Mutating a minibinder against an Rrf2 family transcriptional regulator

Target sequence: MAHILRISEAASIAMHALILLAENMKEPVSNSRIAEAFSISANHSSKVMQRLLKSGYVNAVRGPGGGYTLAVDPATVTLLDVYITIDGKPSTSGCLFGEEKHCSLPVCLFGRLTYEADGLIEKHLGSVTLADYMDEDIALTK

Starting binder: MRELRGLSLAELRRAFREFNRANYQERLQLRRQGASKATLRAFIREAREIRDEFLDEYQRLRRAQ

In silico complex, binder last:
Amino acid sequence: MAHILRISEAASIAMHALILLAENMKEPVSNSRIAEAFSISANHSSKVMQRLLKSGYVNAVRGPGGGYTLAVDPATVTLLDVYITIDGKPSTSGCLFGEEKHCSLPVCLFGRLTYEADGLIEKHLGSVTLADYMDEDIALTK
Amino acid sequence: MRELRGLSLAELRRAFREFNRANYQERLQLRRQGASKATLRAFIREAREIRDEFLDEYQRLRRAQ
């Protein structure tokens, strides 16, 4: 099955892991628990968690009972912030070749599709903070 | 609603972060006061609507370049 919406697997894992950490702020969450929670390999989760560590989103706690803790204020971090860290800023032009004109065509083959898709990602992911998930008994939808 | 016209991109991002921090503190206060789940859901929904306004202006500023 192919997905139309472009959010990388790494970005998806990062968002889900940070939400799990926000829900579990009392104790570190191990890499194995992260991998199990989202049914991904330990290697995949470890790679993403290393990127989050280098970017300042998490702290690593060594030893028995160790793992990761959230290093940021969950109230001010949006899913868009995480997306940008992993996948980069959405394009303002919508061009798949980047911000500069590399294409010889006078009109983009995709029309406004990529432009609209990038805008949708920004609006959806930017409207949700990590703190929005810290009250799991409260639905975020209608 | 807060007027967002005239803000630079940097000012807009700062105002957005300040709104989100203050909004979360108010949510915690409502919960401490015993607000119903329905009240909290409405509060969260309103915050998302306000964030949409920030994001509309953010998108406008980014794409005007």

Each effect comes from comparing predicted interfaces, so structures and outcomes alike are computed, not measured.

1. With Q59M, in binder helix 2, the modelled interface deteriorates relative to the start. Gln59 hydrogen-bonds to the target's Glu122 and Gly119 backbone and rests against Lys123. Methionine cannot replace those bonds, which may be why the mutant has no reliable pose. The starting design is kept.

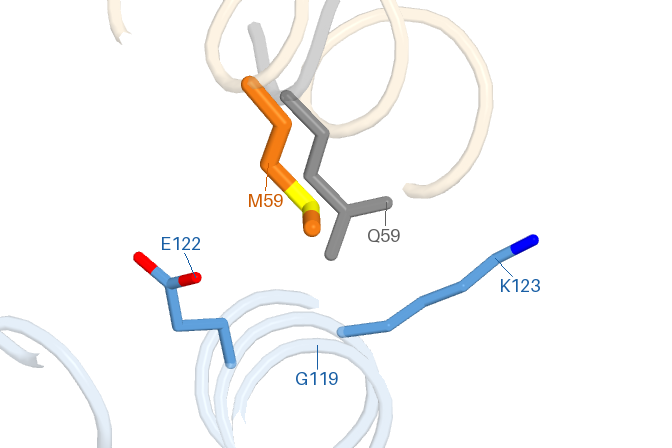
Q59M beside target Gly119, Glu122 and Lys123, with the old side chain gray, the new one orange and target residues blue. These views use one predicted model apiece and draw its polar contacts as dashes; the text counts only contacts that most of the models share.

2. N20S+L55M+Q59M outperforms the start in silico and becomes the best design so far. In helix 1, Ser20 settles against target Thr76, which Asn20 only grazed. In helix 2, Met55 keeps leucine's contacts with target Lys123 and Gly126 and trades Ser127 for Glu122, while Met59 lies along target Gly119, Glu122 and Lys123. Flexible methionines plausibly suit this surface of glycines and long charged side chains. Since Q59M alone is unfavorable, context matters, but no single mutation can take the credit.

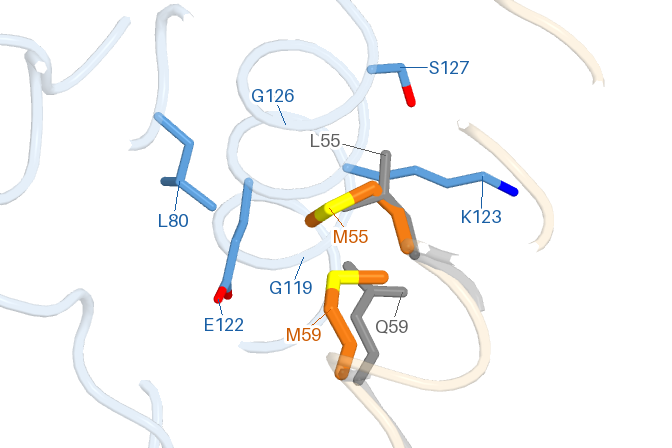
L55M+Q59M with target Leu80, Gly119, Glu122, Lys123, Gly126 and Ser127.

3. L9I is predicted to be tolerated, with essentially no change. Neither leucine nor isoleucine at this helix 1 position touches the target consistently, so the swap probably matters little to the interface. It is not carried forward.

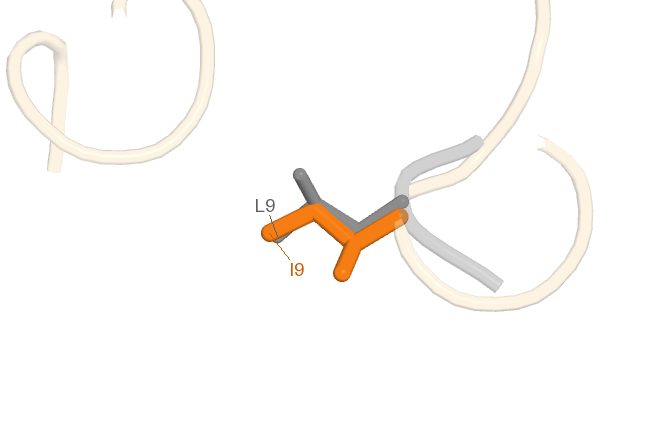
L9I, with no target residue near enough to draw.

4. R41W+R48Q+M55Y, all in helix 2, is predicted to be very damaging and is dropped. Trp41 touches target Ile138 and Leu140 but lacks arginine's hydrogen bond to the Asp137 backbone. Gln48 reduces a salt bridge with target Asp132 to a hydrogen bond. Tyr55 hydrogen-bonds to target Glu122 but leaves Gly126, and binder Met59 loses its packing, perhaps because the bulky ring lifts that end of the helix.

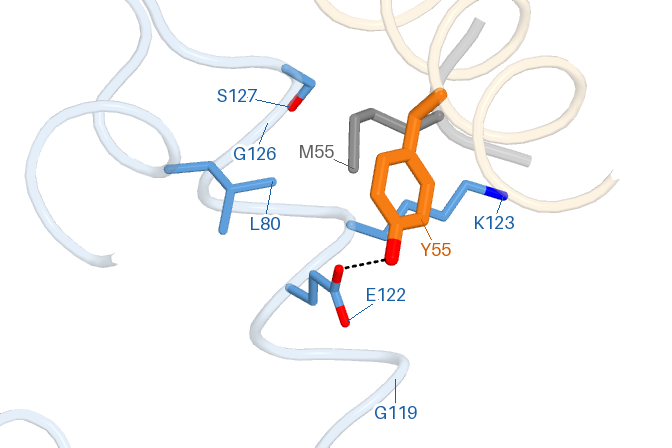
M55Y with target Glu122, Lys123, Gly126 and their neighbors.

5. The predicted effect of R13P is strongly negative, so Arg13 stays. This helix 1 arginine only brushes target Asp81, yet the mutant cannot be placed with confidence. Proline lacks the backbone NH that a helix needs, so the likely cause is a disturbed binder fold.

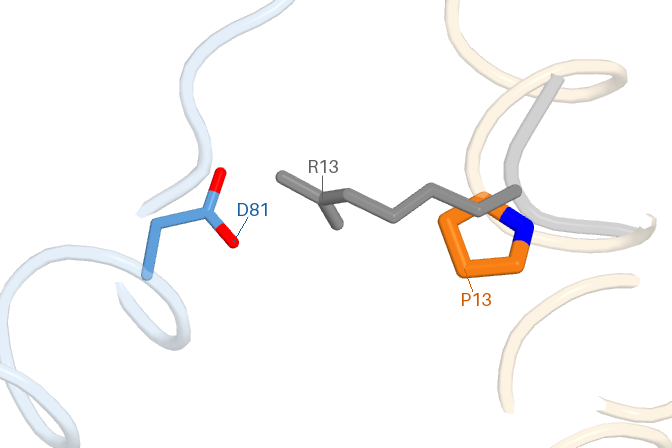
R13P overlaid on the earlier pose, near target Asp81.

6. R21N+I44F+R48W is expected to be a much weaker binder and is set aside. In helix 1, Arg21 pairs with target Asp73 and touches Thr76. In helix 2, Ile44 meets target Ile138 and Leu140, while Arg48 lies on target Val128 and Leu140 and pairs with Asp132. The mutant has no dependable pose, so lost salt bridges and crowding by aromatic rings are only possible explanations.

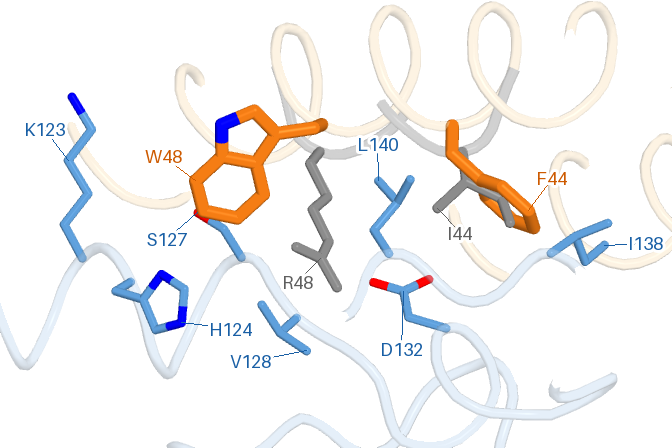
I44F+R48W overlaid on the earlier pose, near target Val128, Asp132, Ile138 and Leu140.

7. F16Y, in helix 1, underperforms in silico, and Phe16 is retained. Either ring rests on target Thr78, and the new hydroxyl adds a hydrogen bond to the Gly126 backbone. However, binder Met55 loses target Glu122, and binder Met59 loses target Lys123. Making room for the new bond may disturb this packing.

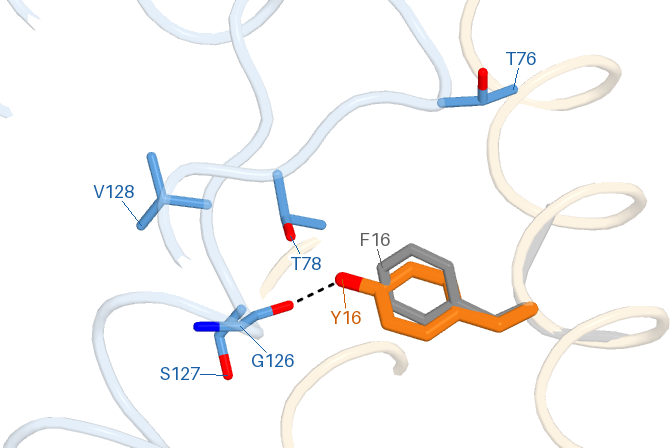
F16Y with target Thr76, Thr78, Gly126, Ser127 and Val128.

8. With D52A, in helix 2, the modelled interface improves, giving a new best design so far. Asp52 touches target Lys123 and hydrogen-bonds to Ser127. Alanine keeps both partners, bonding to the serine through its backbone. The contacts do not explain the gain, though alanine favors helices and may avoid the cost of partly burying a charge.

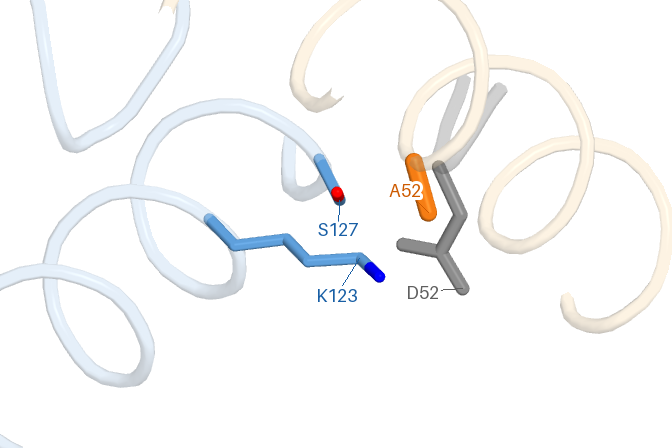
D52A with target Lys123 and Ser127.

9. R48P+R51Y is predicted to be severely damaging and is discarded. Both helix 2 arginines form salt bridges with target Asp132, and binder Arg51 also hydrogen-bonds to the target's Ser127 backbone. No trustworthy pose emerges for the mutant. Removing both charges and placing proline inside the helix could each contribute.

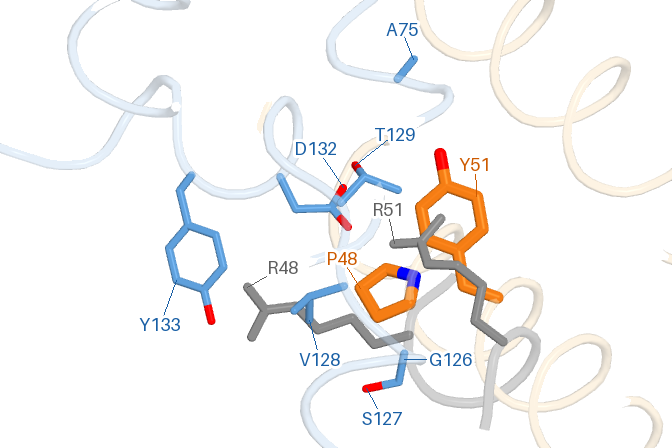
R48P+R51Y with target Ser127, Val128, Thr129, Asp132 and their neighbors.

10. For R21H+A52H+M55L, the modelled interface deteriorates sharply, and none of the mutations is kept. His21 offers target Asp73 a hydrogen bond in place of a salt bridge. His52 lacks alanine's bond to target Ser127, and Leu55 touches that serine but gives up target Leu80 and Glu122. Farther away, binder Lys37 and Arg41 let go of target Ile138, suggesting a shift along helix 2.

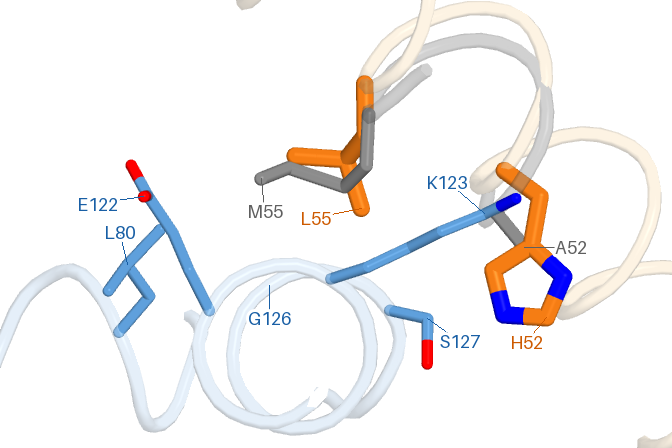
A52H+M55L with target Leu80, Glu122, Lys123, Gly126 and Ser127.

11. The predicted effect of I44K is roughly neutral. Ile44 sits against target Asp132, Ile138 and Leu140. Lysine leaves the hydrophobic pair, instead hydrogen-bonding to the backbones of target Asp132 and Met134 and pairing with Glu136. Binder Lys37 and Leu40 also lose target Ile138. New polar contacts appear to offset the lost packing, and Ile44 is retained.

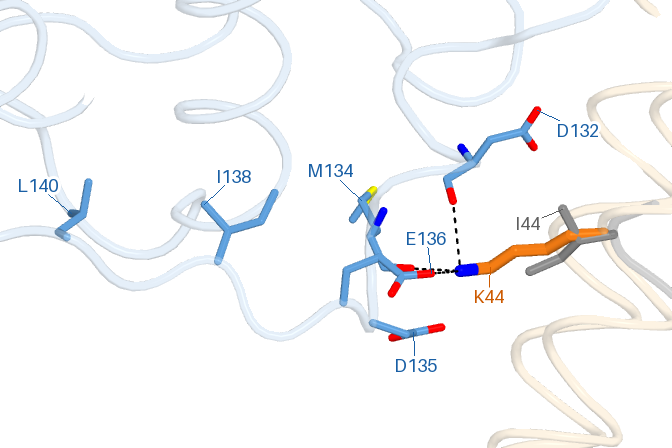
I44K with target Asp132, Met134, Glu136, Ile138 and Leu140.

12. L40W+R41I, in helix 2, underperforms by a wide margin in silico and is dropped. Both original side chains cover target Ile138, and the arginine also bonds to the Asp137 backbone. Trp40 lies on target Asp135 instead, and Ile41 finds no lasting partner. Binder Ile44 and Arg48 also lose target Leu140. Shape seems to matter more here than added hydrophobicity.

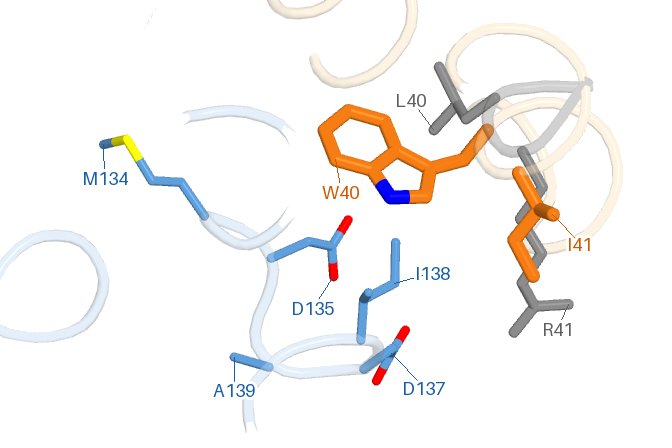
L40W+R41I with target Met134, Asp135, Asp137, Ile138 and Ala139.

13. S20Q+R21A+M59L is expected to be a far weaker binder and is not adopted. Gln20 and Leu59 keep their predecessors' partners, but Ala21 loses the salt bridge to target Asp73 and hardly reaches Thr76. Binder Arg17, Tyr24 and Arg31 also lose contacts. This suggests a less well seated helix 1, although the mutations' effects cannot be separated.

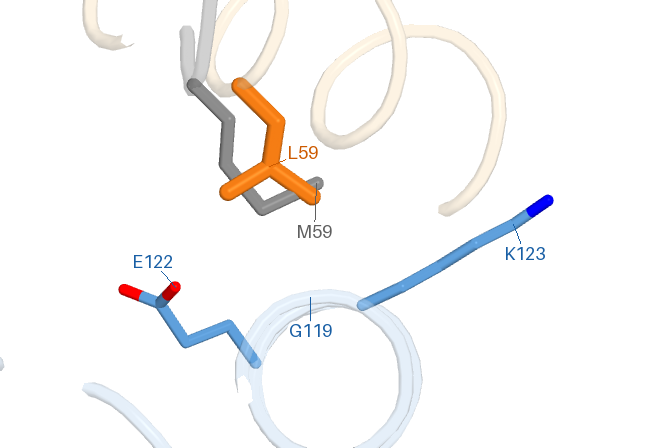
M59L with target Gly119, Glu122 and Lys123.

14. I44A+M55T+R63Y, all in helix 2, has a strongly negative predicted effect and is discarded. Ala44 no longer reaches target Ile138 or Leu140. Thr55 bonds to the target's Gly126 backbone but loses Leu80 and Glu122, and Tyr63 replaces a salt bridge to target Glu122 with a hydrogen bond. The shorter side chains at binder positions 44 and 55 probably leave gaps.

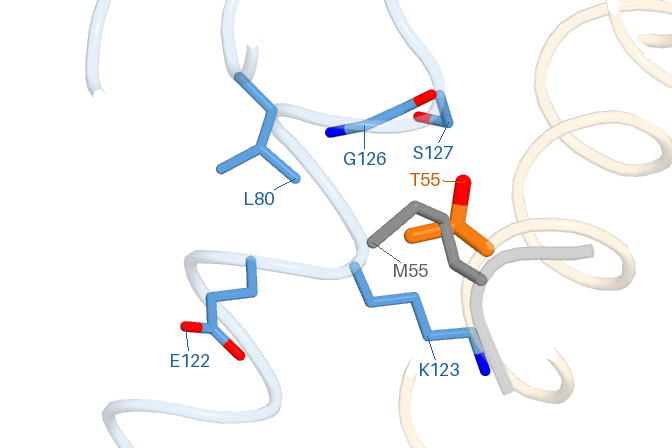
M55T with target Leu80, Glu122, Lys123, Gly126 and Ser127.

15. R48V+R63A is predicted to be advantageous and becomes the best design so far. Val48 gives up the salt bridge with target Asp132, keeps Val128 and Leu140, and adds Ser127. Ala63 loses arginine's contacts with target Thr92, Tyr115 and Glu122, and binder Met55, Met59 and Arg62 also shed contacts. Compact valine may suit its largely nonpolar patch, but the contacts alone do not explain the gain, and neither mutation is tested separately.

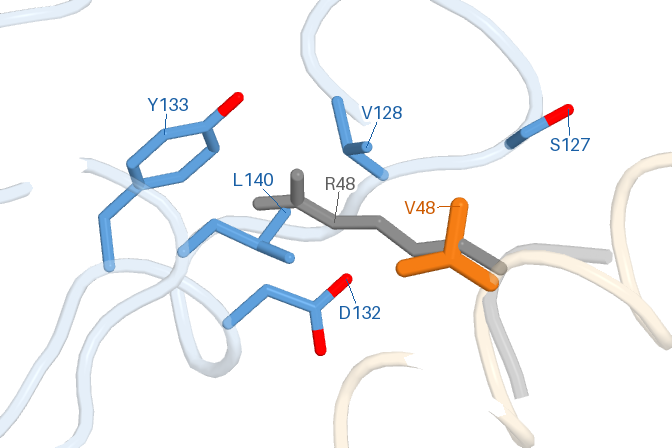
R48V with target Ser127, Val128, Asp132, Tyr133 and Leu140.

16. With R17F+R31Q, in helix 1, the modelled interface deteriorates, so both arginines stay. Phe17 only skims target Thr76, where Arg17 rested. Gln31 hydrogen-bonds to target Asp135, whereas Arg31 formed salt bridges with target Asp135 and Asp137. This acidic loop plausibly prefers a positive partner.

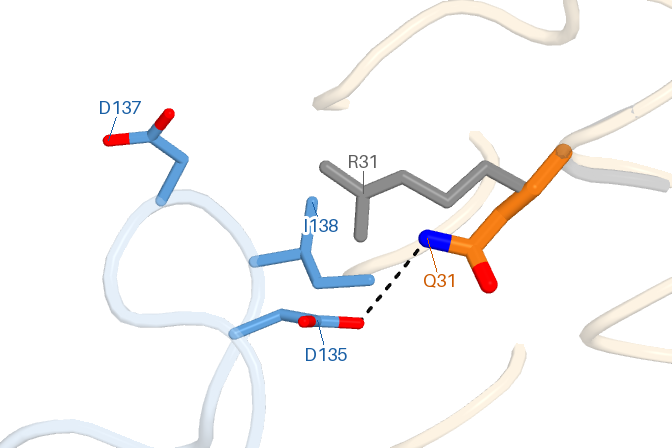
R31Q with target Asp135, Asp137 and Ile138.

17. K37Y+R41K, in helix 2, greatly underperforms in silico and is not kept. Tyr37 retains lysine's contact with target Asp137 but not Ile138. Lys41 keeps neither arginine's bond to the target's Asp137 backbone nor its contact with Ile138, and binder Ile44 and Val48 lose target Leu140. Charge alone seems insufficient at position 41, though the tyrosine may share the blame.

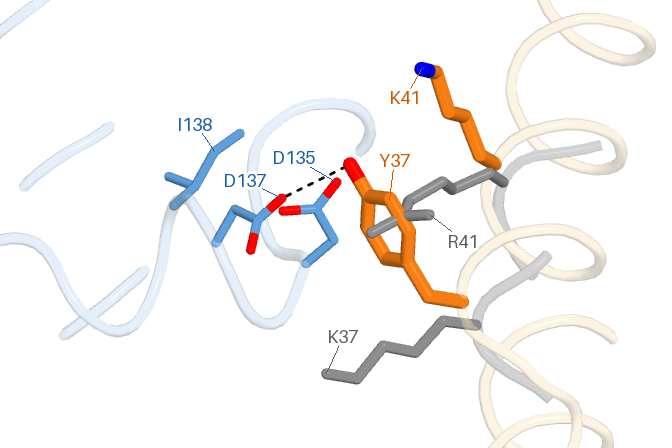
K37Y+R41K with target Asp135, Asp137 and Ile138.

The best design overall is design 15, which carries N20S+R48V+D52A+L55M+Q59M+R63A. Its interface is confidently predicted, and it is expected to be a much stronger binder than the start.

Final binder: MRELRGLSLAELRRAFREFSRANYQERLQLRRQGASKATLRAFIREAVEIRAEFMDEYMRLRAAQ

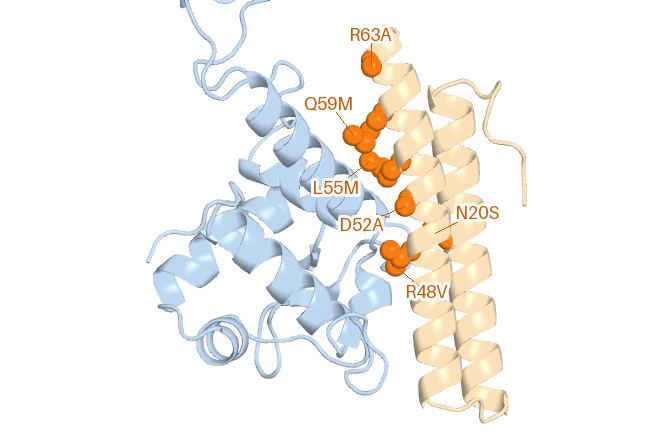
The final complex, with the target pale blue, the binder pale orange and side chains that differ from the start as orange spheres.

The predictions favor a helix 2 that lays moderately sized nonpolar side chains along the target. Binder Leu40, Ile44 and Val48 cover the patch formed by target Val128, Ile138 and Leu140, although lysine is tolerated at position 44. Further along, small Ala52 sits by target Ser127, and flexible Met55 and Met59 lie over target Gly119, Glu122, Lys123 and Gly126. On helix 1, aromatic Phe16 meets target Thr78, and Tyr24 meets target Ala75 and Ala131, while binder Arg17, Ser20 and Arg21 surround target Thr76.

They also favor arginines facing the acidic stretch from target Asp132 to Asp137, where binder Arg27, Arg31, Arg41 and Arg51 supply salt bridges or bonds to the backbone. Binder Asp56 and Arg62 pair with target Lys123 and Glu122, respectively. Not every salt bridge is needed, as those from binder positions 48 and 63 show. The predictions argue against prolines in the helices and tyrosine at position 16. Less certainly, because these mutations come in combinations, they disfavor aromatic residues at binder positions 37, 40, 44, 48 and 55, and the replacement of Arg21, Arg31 or Arg41.